# Fitting a nanobody to a cyanobacterial Hfq-related protein

How can one binder satisfy a surface where acids, arginines and nonpolar patches lie side by side? That is the problem posed by this site on an Hfq-related domain-containing protein from Cyanobacteriota. Charges need partners or water, while proline rings and exposed strands offer surfaces to cover. All structures and effects on binding here are computed from a model of the interface, not measured.

Target sequence: MQSFFERRGPRLDTTLPSVRHVQELIRIRTPVNVVLLSGKEFDGIIRWQDSHYLAMSTEPGTPLLLISLAAVASLRALS

Starting nanobody (VHH): EVQLVESGGGVVQPGGSLRLSCVASRIDFRKNMFAWYRQTPGNQRDWLATISVTGRRKYADSVKGRFTVSRDNAKNTVYLQMNSLRPEDTALYYCRDIRFEYWGQGTLVTVSS

In silico complex, binder last:
């Protein structure tokens, strides 16, 4: 029986090519451009992801920007 | 290992201008973002400006309209053009690469009347 140590909820599905692509961008710290459905854009480094959010460093020395995956229109490597 | 070397600091009168340079080596400059910071004694480093791979720029409110960040990919150099300098701009100025988060050694700017 699963215990207190395992969460029973959505997990990051690493079988998805999109998830694996973002994992590689995180690993190599590739700069990305993210465009939101609102049209707002961010350039930065994705530091981590989970099933709901991307955490992006855009202005060093400020808190990470958490971007809801549901709000993302596009994500593009800048290199 | 990434190496960042700032230069161009010096003594200037209020209202004057300086251009700082940050030369980066051992890094794929074209695939990196850079930022400028400054620090006064006893305080943390304050973010001033960031320039992206594509040349998109962002500025802190305290310097917007007076400072301009730019980059020259052919020279592996990031610039900070500082205009309308004030005594409160006196600080040690650092560049930083955002991708790997290395710091330069800093260049001193003194604005004195």
């Amino acid at each position: 029986m699963q215990s207190f140590f395992e969460r029973r909820g959505p997990r990051l599905d690493t079988t998805l090519p999109s998830v694996r692509h973002v994992q590689e961008l995180i690993r190599i710290r590739t700069p990305v451009n993210v465009v939101l459905l609102s049209g707002k854009e961010f350039d930065g480094i994705i530091r981590w992801q989970d099933s709901h959010y991307l955490a992006m460093s855009t202005e060093p020395g400020t808190p990470l920007l958490l971007i809801s995956l549901a709000a993302v229109a596009s994500l593009r490597a800048l290199s | 290992e990434v190496q960042l070397v700032e230069s161009g600091g010096g003594v200037v009168q209020p209202g004057g201008s300086l251009r700082l340079s940050c030369v980066a080596s051992r890094i794929d400059f074209r695939k990196n973002m850079f930022a400028w910071y400054r620090q006064t004694p006893g305080n943390q480093r304050d973010w001033l400006a960031t320039i992206s791979v594509t040349g998109r720029r962002k500025y802190a409110d305290s310097v917007k309209g007076r400072f301009t960040v730019s980059r020259d990919n052919a020279k592996n150099t990031v610039y900070l053009q500082m205009n309308s300098l004030r005594p409160e701009d006196t600080a040690l100025y650092y560049c930083r690469d955002i991708r790997f988060e290395y710091w330069g050694q800093g260049t001193l700017v003194t604005v004195s009347s």

Numbering is sequential along each chain, with no antibody scheme. Every change is to the binder and is made on the current lead, the best design so far.

## Mutant 1

What would you expect from applying K31S, S52G, V53F and E101V to the starting design?

Prediction: Expect much weaker binding.

In the lead, binder K31 rests on target S79, S52 hydrogen-bonds to target D43, V53 touches target P31 and L78, and E101 pairs with target R47. The mutant has no reliable pose. Losing polar partners could hurt, as could added bulk at 53, but the causes cannot be separated.

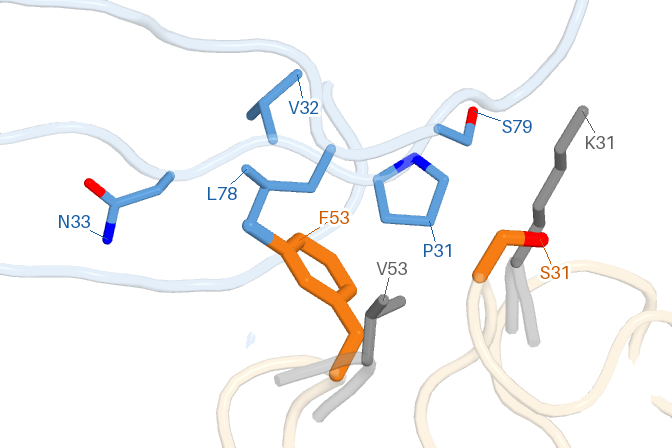
V53F and K31S near target P31, L78 and S79, with old side chains gray, new ones orange and target residues blue. Throughout, dashed lines are the polar contacts of just the one model drawn; the text counts only contacts that most of the models share.

## Mutant 2

Do V53I and F100Q hurt binding?

Prediction: Yes, badly.

V53 in CDR2 meets target P31 and L78, and F100 in CDR3 lies against target R29. No convincing complex emerges. Isoleucine may crowd its neighbors, or glutamine may be a poor substitute for an aromatic face beside arginine.

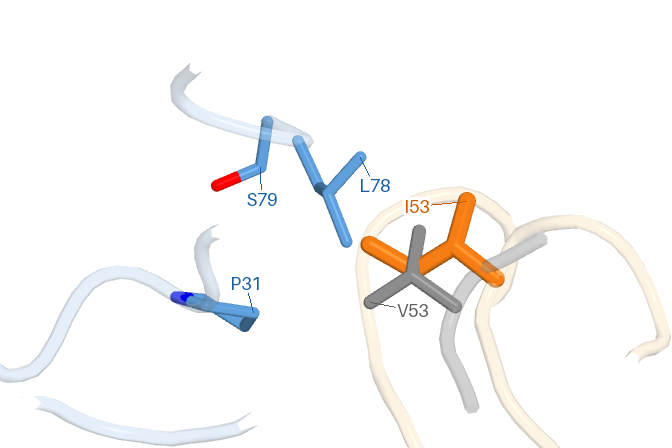
V53I near target P31, L78 and S79.

## Mutant 3

Will the N32S, M33F, S52A, I98M mutant bind the target worse?

Prediction: Yes, worse.

Binder N32 has no lasting contact, but M33 covers target P31, D43 and G44, and I98 touches target P60. Alanine at 52 removes the hydroxyl that bonds to target D43. With the new pose uncertain, no single change can be blamed.

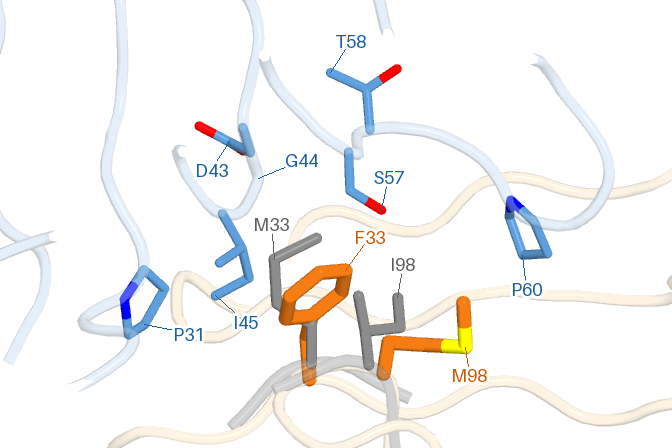
M33F and I98M near target P31, D43, G44 and P60.

## Mutant 4

Does the M33H, V53W mutant lose or gain affinity?

Prediction: It loses a great deal.

Both binder positions border target P31, and both receive rigid rings. The model finds no dependable placement, perhaps because this patch has little room for them.

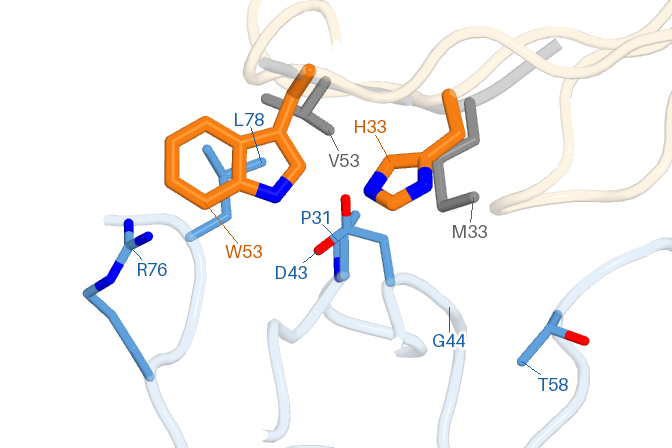
M33H and V53W near target P31, D43, G44 and L78.

## Mutant 5

What should T50D and V53R do to binding?

Prediction: Expect it to be far weaker.

Binder T50 only grazes target T58 and E59, so aspartate would sit near another acid. Arginine at 53 would bring charge to nonpolar target P31 and L78. Either mismatch could explain why no clear pose forms.

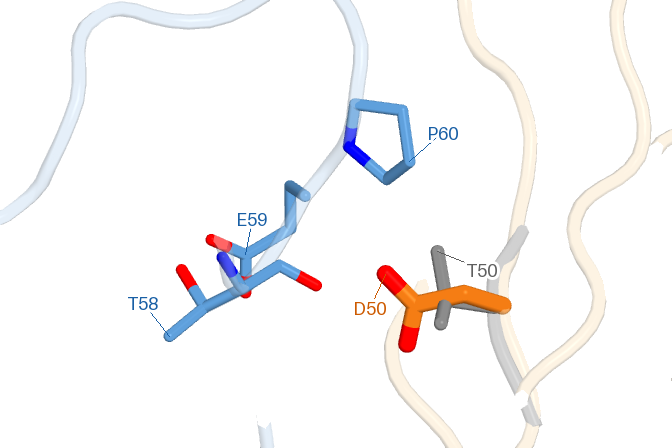
T50D near target T58, E59 and P60, with the mutant laid onto the earlier design's pose.

## Mutant 6

Is binding harmed by S52G and I98P?

Prediction: Yes, severely.

Glycine removes the side-chain hydrogen bond to target D43. Binder I98 touches target P60 and bonds through its backbone to target R47, and proline may distort that stretch of CDR3. The pose is unresolved, so these reasons remain inferences.

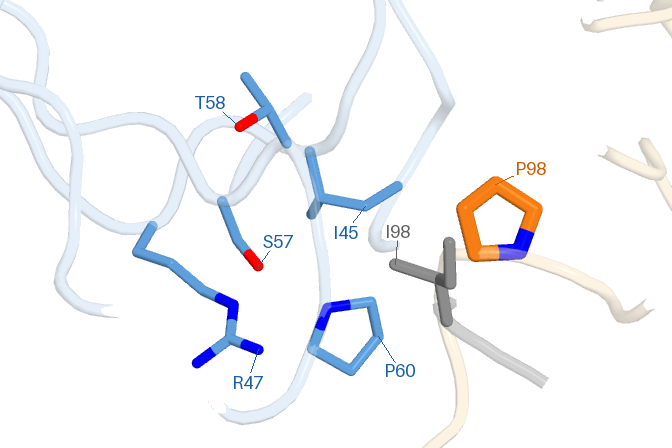
I98P near target I45, R47 and P60.

## Mutant 7

Is the M33I, R96V mutant going to bind worse?

Prediction: No, better.

Binder I33 covers target P31, D43 and G44, as methionine does. R96 merely brushes target P60, whereas V96 sits against it, and binder E101 now reaches it too. The backbone bond from I98 to target R47 disappears. A compact nonpolar group plausibly suits the proline ring, though neither change is tested alone. This mutant becomes the current lead.

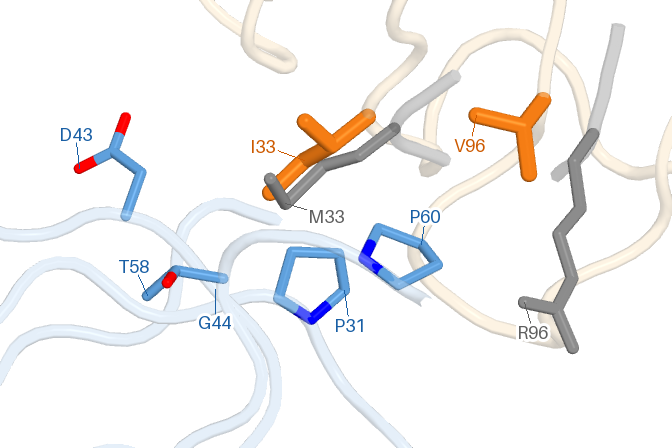
M33I and R96V near target P31, D43, G44 and P60.

## Mutant 8

Do K31D and S52T cost affinity or add it?

Prediction: They cost affinity.

D31 still touches target S79, T52 still bonds to target D43, and binder R56 even gains a salt bridge to target E41. These contacts do not explain the decline.

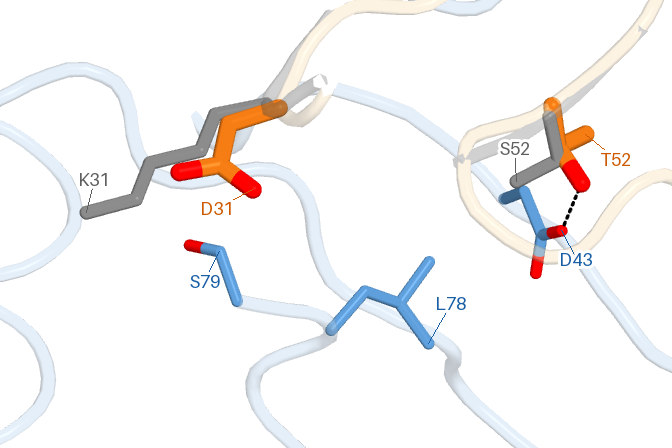
S52T and K31D near target D43, L78 and S79.

## Mutant 9

What would you expect from K31Q alone?

Prediction: Expect roughly unchanged binding.

Glutamine rests on target S79 just as lysine does, suggesting that this CDR1 contact needs no positive charge. The lead keeps K31.

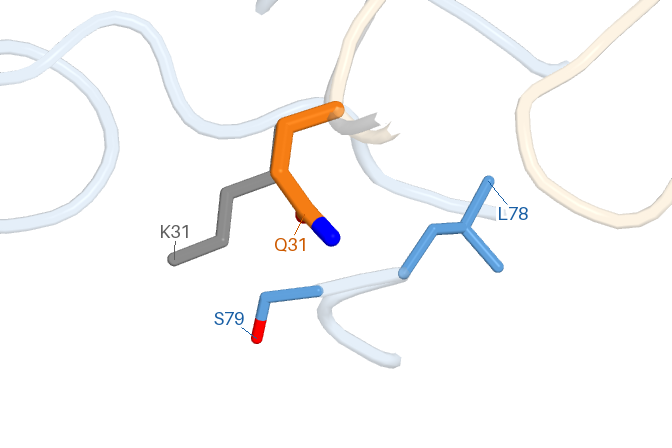
K31Q near target L78 and S79.

## Mutant 10

Do I33E and S52G weaken binding?

Prediction: Yes, greatly.

Glutamate replaces the nonpolar cover over target P31, D43 and G44, while glycine removes a hydrogen-bond partner of D43. No trustworthy pose results. Repulsion between the acids is a plausible contributor.

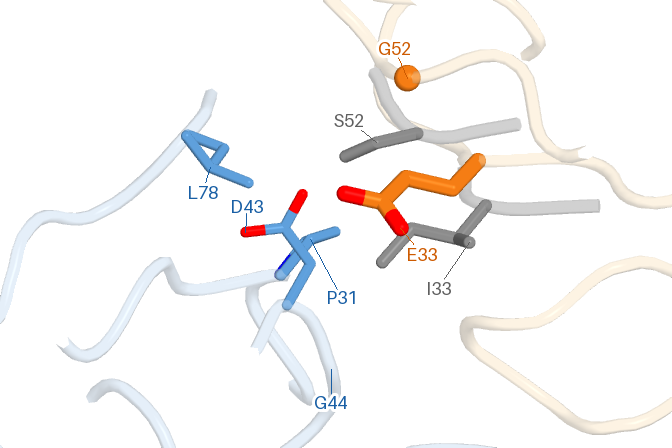
I33E and S52G near target P31, D43 and G44.

## Mutant 11

Will the D97T mutant bind worse?

Prediction: Yes, far worse.

Binder D97 makes no stable target contact, yet threonine leaves the complex without a settled pose. Contacts offer no explanation, although an effect on CDR3 shape is possible.

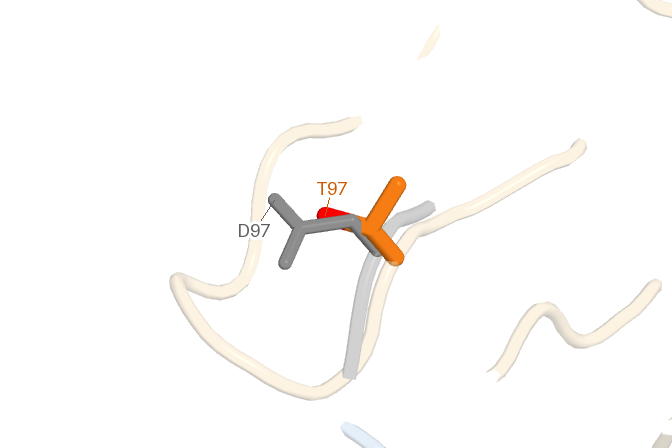
D97T, with no target residue close enough to draw.

## Mutant 12

Does R99D lose or gain affinity relative to the current lead?

Prediction: It loses affinity.

Binder R99 hydrogen-bonds to the backbone of target I28 and R29 and lies against target R29, P31 and I45. D99 trades all this for salt bridges with target R29 and R47. Other contacts shift: binder I33 moves from target P31 toward P60, and F100 leaves target R29. Arginine's reach and backbone bonding appear to matter more than matching the nearby charges.

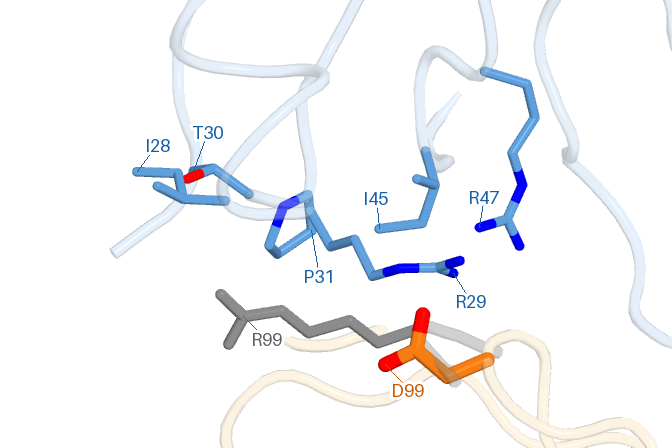
R99D near target I28, R29, P31 and R47.

## Mutant 13

What do you expect when D97W is applied?

Prediction: Expect stronger binding.

Tryptophan, like aspartate, has no sustained target contact, and binder V53 loses touch with target P31. The gain is not explained by contacts and may arise within the loop. This mutant becomes the current lead.

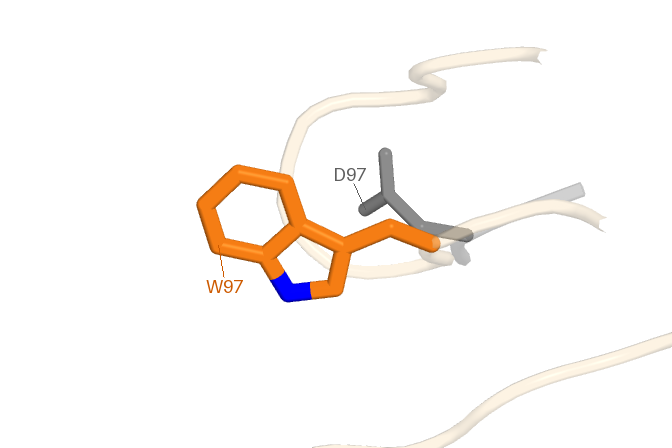
D97W, with no target residue near enough to show.

## Mutant 14

Does I98F hurt binding?

Prediction: Yes, a lot.

Binder I98 touches only target P60, while F98 spreads across target G44, I45 and S57 through P60. Binder V53 and V96 regain contact with target P31 and P60 respectively, and R99 loses target P31. The broader coverage leaves so large a drop unexplained.

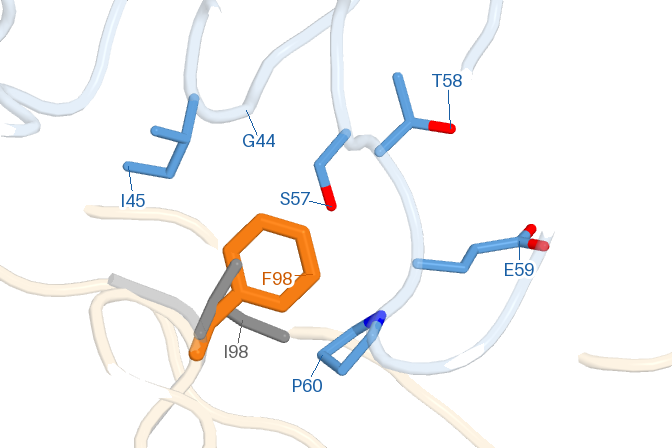
I98F near target G44, I45, T58 and P60.

## Mutant 15

Is the N32E, G55D, W97E, I98F mutant going to bind worse?

Prediction: No, better.

F98 now covers target G44, I45, T58 and P60. Binder E32 only skims target P31, like the asparagine it replaces, and positions 55 and 97 still lack steady contacts. Binder R56 gains a salt bridge to target E41, and V53 and V96 return to the target's prolines. Meanwhile, binder K58 loses its bridge to target E59, and R99 releases target P31 and I45.

Since I98F alone is predicted to hurt, the accompanying acids make the difference, perhaps through loop shape or overall charge. Which of them matters is unknown. This mutant becomes the current lead.

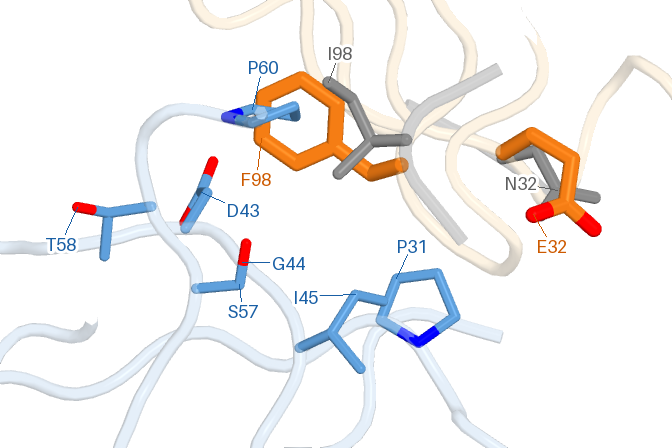
I98F and N32E near target P31, G44, I45, T58 and P60.

## Mutant 16

Do K58D, F98L, R99G and E101D together raise or lower affinity?

Prediction: They lower it sharply.

Binder K58 is only marginally in touch with target E41, but the CDR3 changes alter close contacts. Leucine shrinks the cover at 98, glycine removes the arginine that grips the target backbone, and aspartate shortens the acid reaching target R47 and S57. Any of these could account for the lack of a credible pose.

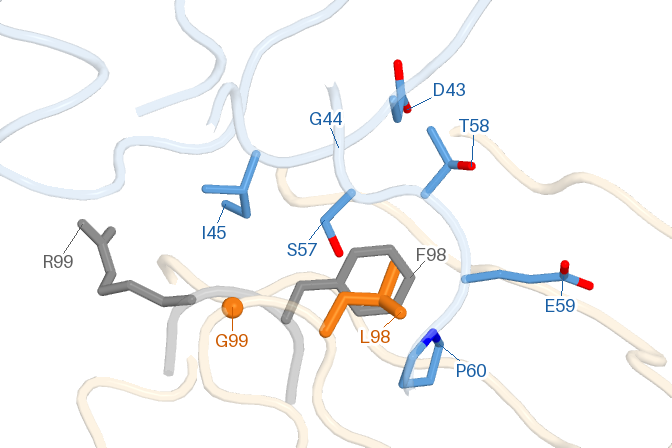
F98L and R99G near target G44, I45, T58 and P60.

## Mutant 17

What should K31H do to binding?

Prediction: Expect little difference.

In the lead, K31 touches target S79 and bonds to it through the backbone. Histidine keeps the touch and loses the bond, apparently at little cost. The lead keeps K31.

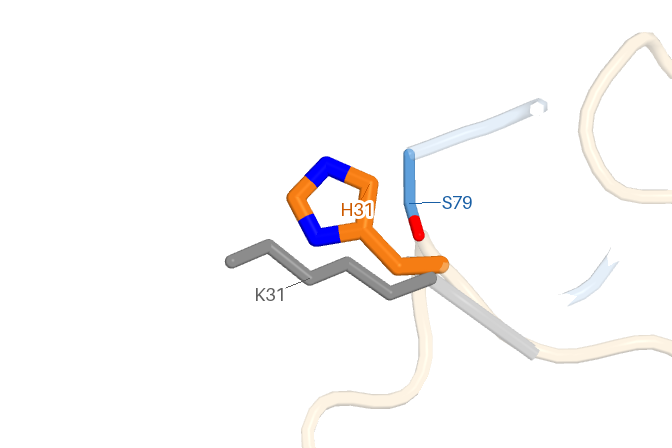
K31H beside target S79.

## The best design

Mutant 15 is the best overall, with a confidently modelled interface and much stronger predicted binding than the start. It carries N32E, M33I, G55D, R96V, D97E and I98F.

Final sequence: EVQLVESGGGVVQPGGSLRLSCVASRIDFRKEIFAWYRQTPGNQRDWLATISVTDRRKYADSVKGRFTVSRDNAKNTVYLQMNSLRPEDTALYYCVEFRFEYWGQGTLVTVSS

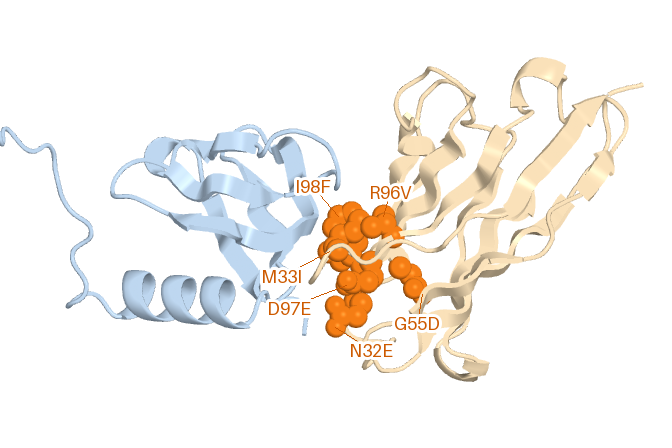
The final complex, with the target pale blue, the binder pale orange and side chains that differ from the start as orange spheres.

## What this target wants

The predictions favor nonpolar cover for the target's prolines. Binder I33 and V53 provide compact side chains at target P31, while V96, F98 and framework W103 gather around target P60. Phenylalanine at 98 is favored only alongside the acidic changes at 32, 55 and 97.

Around this cover, the favored designs keep specific polar partners. Binder S52 offers a hydroxyl to target D43, R56 pairs with target E41 and D43, and E101 reaches target R47 and S57. Binder R99 bonds to the backbone of target I28 and R29, with aromatic F100 against R29. From the framework, Y37 bonds to the backbone of target P60 and W47 rests on target E59. Binder position 31 tolerates glutamine or histidine.

The predictions argue against aspartate at 99 and threonine at 97. They also discourage rings or charge at 33, larger residues at 53 and removal of the hydroxyl at 52, though those changes are tested only in combinations. Extra contacts alone do not guarantee better predicted binding, and even a position that stays clear of the target can matter.